# Antibody variants against ribosomal protein bS16

The antibody covers a surface of strands, loops and an adjoining helix on Spiroplasma bS16, a protein of the small ribosomal subunit. Lysines and arginines lie there among acidic side chains and exposed hydrophobic patches.

Target sequence: MVKLRLKRAGKKRAAFYRIVASDARVKRDGEYIELVGTYNPINGEVQLKKDIALKWLQQGAQPTDTVRNLLSKEGVLTDLHNVKLENKKNAPKKDKPAKKAAPKKAVAPKKAAPKKEAEVKEEAAAE

Starting antibody Fv: VH: QVQLVQSGAEVKKPGASVKVSCKASGYTDTYRETHWVRQAPGQGLEWMGYISTYFGSAKYNEKFKGKATMTSDTSASTAYMELSSLRSDDTAVYYCARTRGTYLNFYYWGQGTTVTVSS VL: DIVMTQSPSTLSASVGDRVTITCKASQSKIGEEAWYQQKPGKAPKLLISDADDRFSGVPSRFSGSGSGTEFTLTISSLQPDDFATYFCQQNRILSSTFGQGTKLEIK

Predicted structure:
Amino acid sequence: MVKLRLKRAGKKRAAFYRIVASDARVKRDGEYIELVGTYNPINGEVQLKKDIALKWLQQGAQPTDTVRNLLSKEGVLTDLHNVKLENKKNAPKKDKPAKKAAPKKAVAPKKAAPKKEAEVKEEAAAE
Amino acid sequence: QVQLVQSGAEVKKPGASVKVSCKASGYTDTYRETHWVRQAPGQGLEWMGYISTYFGSAKYNEKFKGKATMTSDTSASTAYMELSSLRSDDTAVYYCARTRGTYLNFYYWGQGTTVTVSS
Amino acid sequence: DIVMTQSPSTLSASVGDRVTITCKASQSKIGEEAWYQQKPGKAPKLLISDADDRFSGVPSRFSGSGSGTEFTLTISSLQPDDFATYFCQQNRILSSTFGQGTKLEIK
């Protein structure tokens, strides 16, 4: 299982967080699959590889509560909701692997994403 | 030991394209992004972008959009960068690089691939 | 959109000298600052990350410091192996910027 979690980084007084995709079964310091973003809790600055975050969520990655809140504020959960809606419209029968990493080309129209519907309570695993 | 091994030097004519490879070997995280860095003769280092080897999605420095195309083959632990419509000012050494641990900077570097564009 | 400006562009020094190379970022933004050493015909080598964190295998005579927009690399006592080109870098999640380089030459 892949989790999206914070890892502490930076200097003693100027600490910040990396947002990382990591395998929940591997408990090694510094072991992560992919860097997804950075977060500075002092000034609230967030930078995300939004396309990478979205693709991990589509693969079933579970954000911690804190990461889920950051992803929501950045609009990624709204994008996930919209992709899920588009997948339902295009999904025939289930006859191929549900977890292919291959991107579906049709899923990122930048229509005004509906706010508030993205407050869907995804089952973000709490850390 | 972690190594990034790049394809050999290339000599190309203007208007052609070239595809540089970067194979990771040893104990490497196959899911980490691979960055590409250019160094023109006698010049400094210039970041071109990265590819997520797991998802095959790329982020480009604006300067190189349309010039560079980055791809990956996860089963071969190999990242690729293709340069199109080559011009003489594309002559450079092209490096691949990857991070280590939780740092954002480049600990692992390929040996570089020299691309020469001449008539 | 960070620009990293190094100074000086060329530095002449003797073995045993203490030298300092400075790098200025155009903005103070979240990121990791690094220093690299590059010798002719070789790939860059990471020396310092996050402004002051020296990687294992890097000699203790190399040190980094700084915060905000100014960062320095100091070599406390130059050795013959230290004559090379040095680059600073600010690495942000969606972009990376190198300084133009400082060539450290033997006097």

Numbering runs sequentially along each chain and follows no antibody scheme. All structures and effects on binding described here come from computation, not experiment. Each candidate is built on and compared with the template, the best design up to that point.

## Heavy-chain Y50M + L104I

Y50M + L104I is expected to reduce affinity, so the starting design remains the template. There, heavy-chain Y50 in CDR-H2 lies against target K49, and heavy-chain L104 in CDR-H3 meets target L35. The candidate cannot be placed reliably on the target, leaving its contacts unknown. Methionine lacks a flat ring to support the lysine, and isoleucine branches closer to the backbone than leucine, so either could disturb the fit.

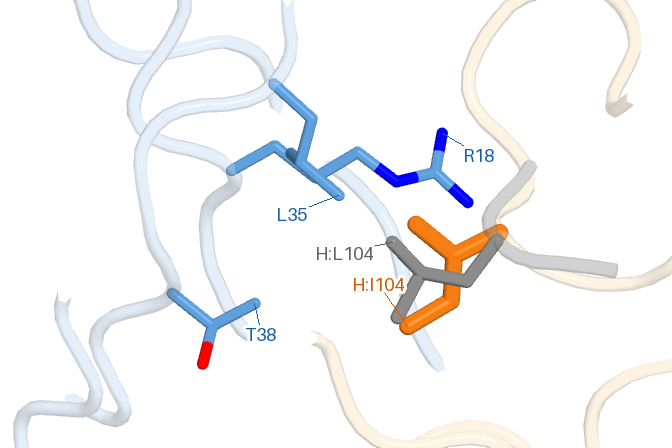
Heavy-chain L104I, with the old side chain in gray, the new one in orange and target R18, L35 and T38 in blue. The close-ups each come from a single predicted structure, whose polar contacts are dashed; the text counts only contacts that most of the models share.

## Light-chain D53Y + L94E

This pair is expected to enhance affinity greatly, and both mutations enter the template. Light-chain position 53 in CDR-L2 has no persistent contact before or after. In CDR-L3, light-chain E94 rests against target K49 as the leucine does. An acid may suit that lysine better, although no salt bridge appears and the like charge of target D51 is close.

The antibody also shifts. Heavy-chain Y54 reaches target I33, while light-chain D50 and R92 settle against target K11 and Q47, respectively. Heavy-chain T102 and L104 give up some contacts. The gain cannot be assigned to either mutation alone.

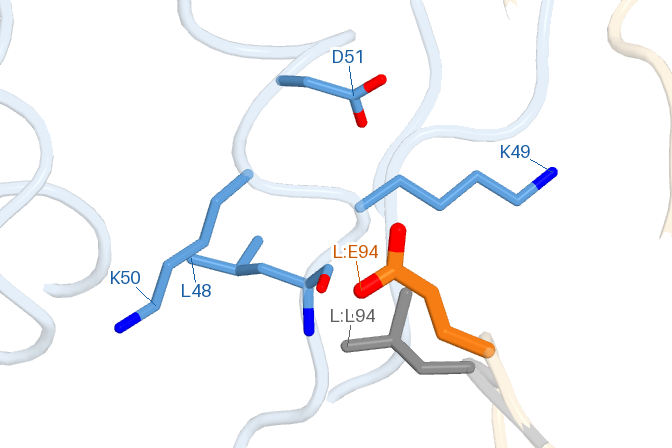
Light-chain L94E beside target K49 and D51, with the old binder laid onto the new pose.

## Light-chain E32M

Predicted affinity is essentially unchanged by E32M, which is not kept. Light-chain E32 in CDR-L1 forms a salt bridge with target R18, whereas methionine leans on target F16. In the shifted pose, heavy-chain T102 trades a backbone hydrogen bond to target R18 for one to target G10. The new contacts may offset the lost charge pair.

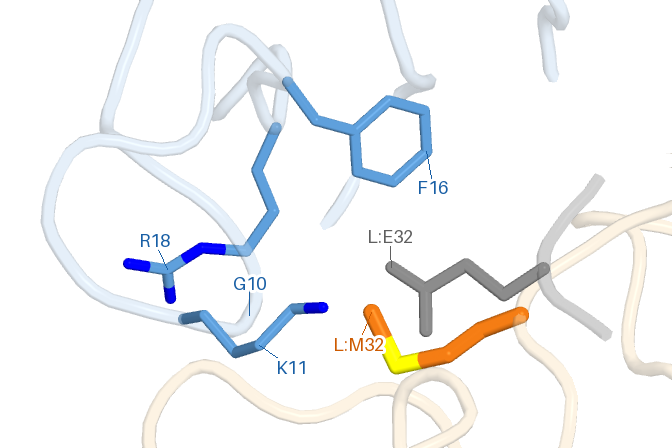
Light-chain E32M near target F16 and R18.

## Heavy-chain T102K + L104M

Together, these CDR-H3 mutations are expected to reduce affinity, and the template stands. Heavy-chain T102 touches target K7 and hydrogen-bonds to the backbone of target G10. Lysine loses both interactions while retaining those with target A9 and R18. Heavy-chain M104 extends the leucine's contact with target R18 to L35 and T38. A positive charge in this basic patch plausibly outweighs the added packing, though the two effects are not separated.

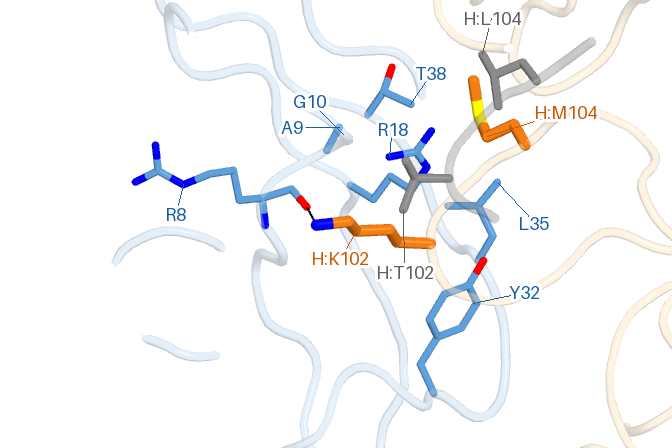
Heavy-chain T102K + L104M among target A9, G10, R18, L35 and T38.

## Heavy-chain F55L

F55L is expected to reduce affinity and is set aside. Heavy-chain F55 in CDR-H2 spreads across I52, K55, W56 and Q59 on the target helix. Leucine holds the others but no longer reaches Q59, suggesting that the breadth of the ring matters. The accompanying shift also brings heavy-chain E33 near target E34, a possible source of repulsion.

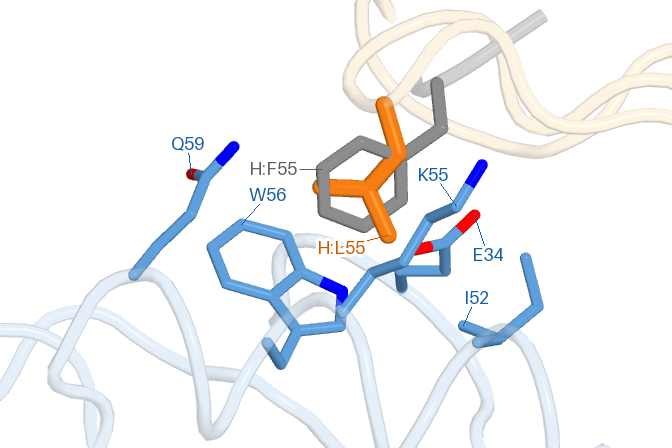
Heavy-chain F55L against target I52, K55, W56 and Q59.

## Heavy-chain Y103D

An enhancement of affinity is expected from Y103D, which joins the template. Heavy-chain Y103 in CDR-H3 only grazes target R18, but aspartate forms a salt bridge with target K11. As the pose adjusts, light-chain framework residue S49 gains a hydrogen bond to the same lysine. The likely benefit is that an underused ring gives way to a charge that complements this basic loop.

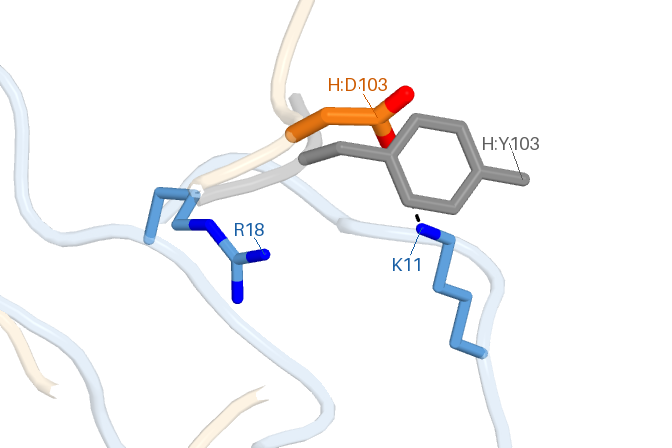
Heavy-chain Y103D with target K11 and R18.

## Heavy-chain S52K + light-chain E32Y

This combination is expected to reduce affinity sharply, and neither mutation is kept. In the template, heavy-chain S52 in CDR-H2 hydrogen-bonds to target E34, and light-chain E32 pairs with target R18. No dependable pose emerges for the candidate. Both replacements are bulkier and may crowd the interface. Since light-chain E32M is tolerated, losing that salt bridge alone seems an insufficient explanation.

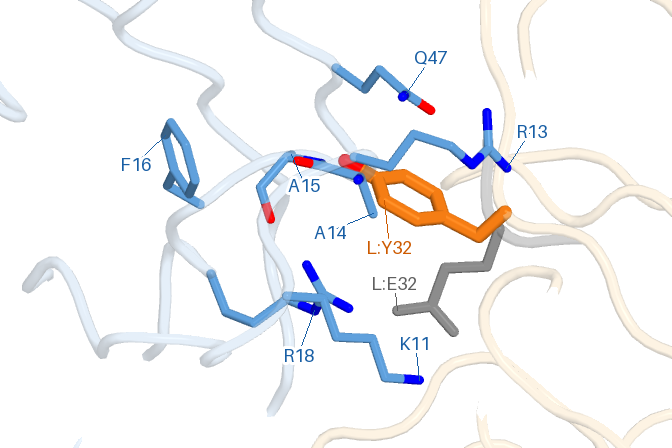
Light-chain E32Y near target K11, F16 and R18, with the variant laid onto the template's pose.

## Heavy-chain R100Q

R100Q leaves expected affinity about level, so the template keeps its arginine. Neither side chain at this CDR-H3 position engages the target consistently, which fits the neutral result. The hydrogen bond from light-chain S49 to target K11 disappears, suggesting that it contributes little.

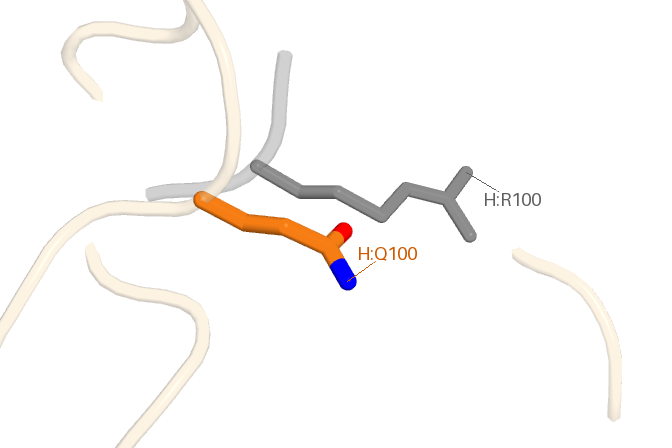
Heavy-chain R100Q, with no target residue near enough to draw.

## Heavy-chain S52K + light-chain D50N

A large reduction in affinity is expected for this pair, and the template is unchanged. Heavy-chain K52 replaces serine's hydrogen bond to target E34 with a salt bridge, touches target I52 and bonds to the backbone of target L35. However, it also brings its positive charge close to target K49. Light-chain N50 in CDR-L2 stays against target K11 but loses the aspartate's salt bridge.

Repulsion, the lost charge pair or both could outweigh the new contacts. Both candidates carrying S52K fare badly, which casts suspicion on the lysine without isolating it.

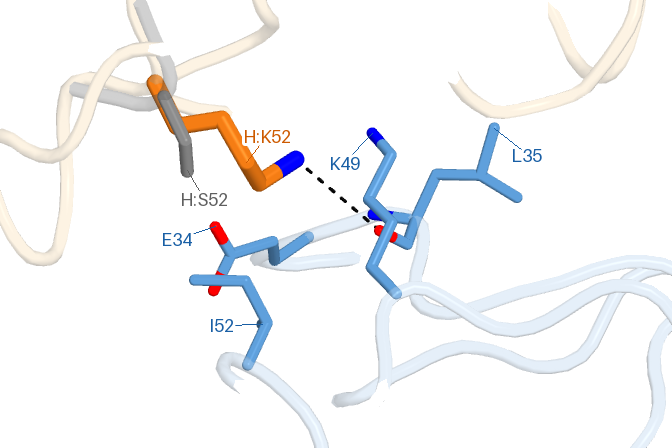
Heavy-chain S52K among target E34, L35, K49 and I52.

## Heavy-chain S52T

S52T is expected to enhance affinity and is carried forward. Serine's hydrogen bond to target E34 gives way to threonine packing against target I52. The extra methyl group probably suits this hydrophobic neighbor, and it adds no charge near target K49.

CDR-H1 settles differently too. Heavy-chain D29 meets target E31, and heavy-chain T30 and Y31 hydrogen-bond to the backbone of target Y32 and I33, respectively, while heavy-chain Y54 leaves I33. Part of the benefit may come from this rearrangement.

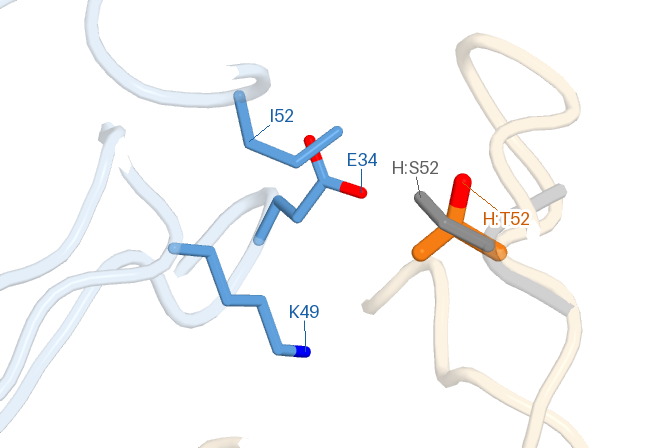
Heavy-chain S52T near target E34, K49 and I52, with the old binder laid onto the new pose.

## Heavy-chain R32E + light-chain S56Y

These mutations are expected to reduce affinity, and both are dropped. Heavy-chain R32 in CDR-H1 hydrogen-bonds to target Y32, which glutamate merely brushes. Light-chain position 56 in CDR-L2 has no lasting contact in either form. Heavy-chain T102 gains contacts in the shifted pose, but target K11 loses its salt bridges to heavy-chain D103 and light-chain D50. The charge reversal is the likelier cause, though it is not tested alone.

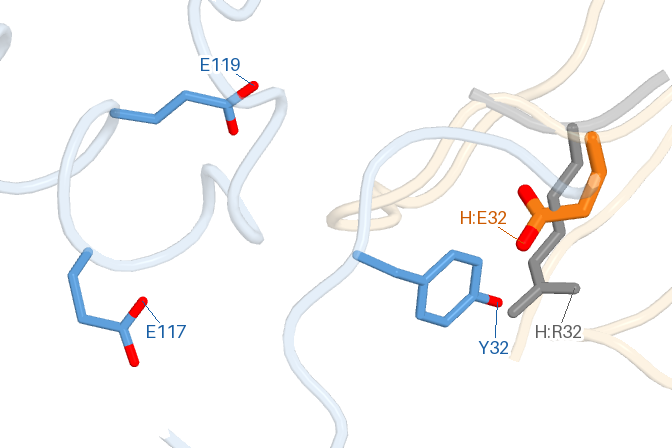
Heavy-chain R32E with target Y32, E117 and E119.

## Heavy-chain D29F

D29F is expected to reduce affinity markedly, so aspartate stays. Heavy-chain D29 sits against target E31, whereas phenylalanine finds no stable partner. Its heavy-chain neighbors T30 and R32 lose their hydrogen bonds to target Y32. The large ring may reposition CDR-H1, and new packing by heavy-chain Y31, R32 and Y54 apparently fails to compensate.

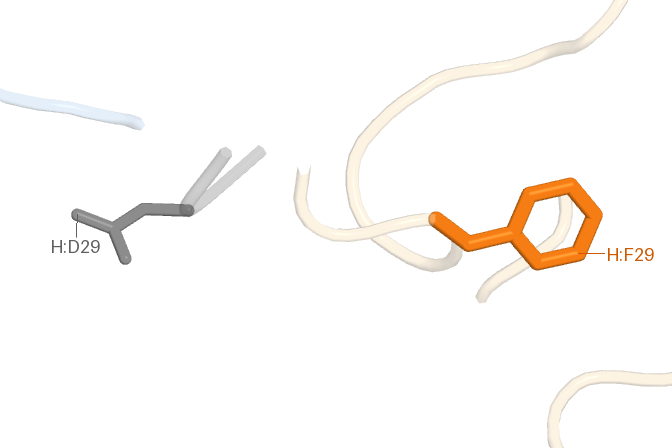
Heavy-chain D29F, with the old binder laid onto the new pose and no target residue near enough to draw.

## Heavy-chain R100S + light-chain E94F

Expected affinity falls steeply with this pair, and the template holds. Heavy-chain position 100 remains without a regular partner. Light-chain F94 keeps the contact with target K49, adds target L48 and removes the like charge near target D51, yet the antibody adopts a different pose. These local contacts do not explain the loss. The neutral result for heavy-chain R100Q points toward E94F, although serine could affect CDR-H3 in ways glutamine does not.

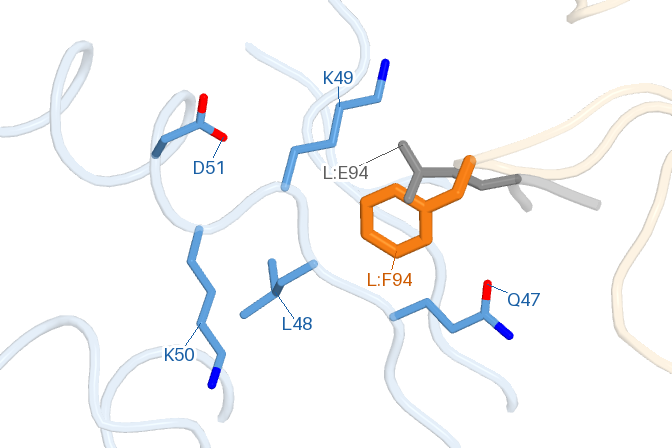
Light-chain E94F beside target L48, K49 and D51.

## Light-chain D52E

No appreciable change in affinity is expected from D52E, and it is not adopted. Light-chain D52 in CDR-L2 has no sustained contact, and the longer glutamate only just reaches target R13. Heavy-chain R100 picks up target V120 as the pose shifts. Keeping the same charge at the rim of the interface seems to matter little.

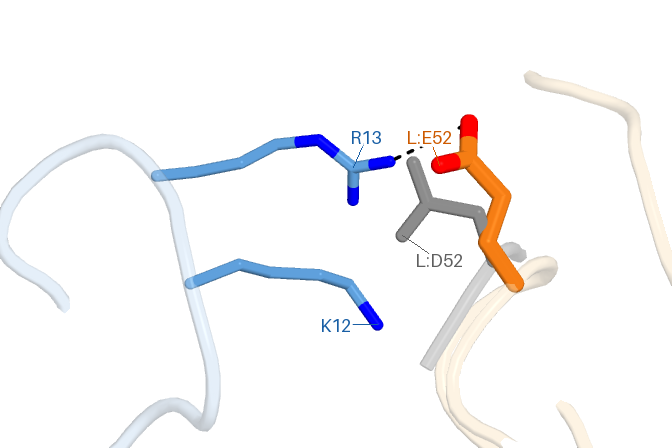
Light-chain D52E near target K12 and R13.

## Heavy-chain S52T + Y103D with light-chain D53Y + L94E

The best design of the series carries these four mutations. Its interface is modelled with confidence, and its predicted affinity is far above that of the start.

Final sequence: VH: QVQLVQSGAEVKKPGASVKVSCKASGYTDTYRETHWVRQAPGQGLEWMGYITTYFGSAKYNEKFKGKATMTSDTSASTAYMELSSLRSDDTAVYYCARTRGTDLNFYYWGQGTTVTVSS VL: DIVMTQSPSTLSASVGDRVTITCKASQSKIGEEAWYQQKPGKAPKLLISDADYRFSGVPSRFSGSGSGTEFTLTISSLQPDDFATYFCQQNRIESSTFGQGTKLEIK

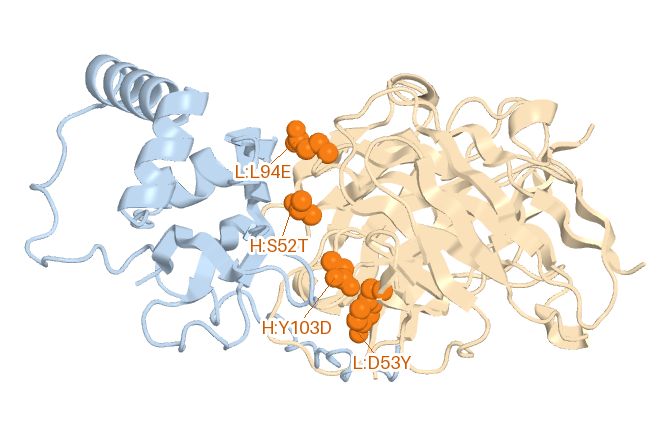
The final complex, with the target in pale blue, the binder in pale orange and side chains that differ from the start as orange spheres.

## What bS16 wants from a binder

The predictions favor acids facing the target's basic residues. Heavy-chain D103 and light-chain D50 pair with target K11, which light-chain Y53 also touches in the final model. Heavy-chain E33 and light-chain E94 flank target K49, alongside the ring of heavy-chain Y50. Light-chain E32 pairs with target R18, though methionine does about as well.

On the target helix, the models prefer a broad aromatic at heavy-chain 55 and a small, neutral threonine at heavy-chain 52. Along target E31 to I33, they favor retaining heavy-chain D29 through R32 and that segment's hydrogen bonds. Light-chain R92 and I93 supply a salt bridge and hydrophobic packing on the strands, but neither is varied here.

The predictions argue against a bulky ring at heavy-chain 29 and against shortening heavy-chain 55 to leucine. Less certainly, because the evidence comes from paired mutations, they disfavor lysine at heavy-chain 52 or 102, an acid at heavy-chain 32 and phenylalanine at light-chain 94.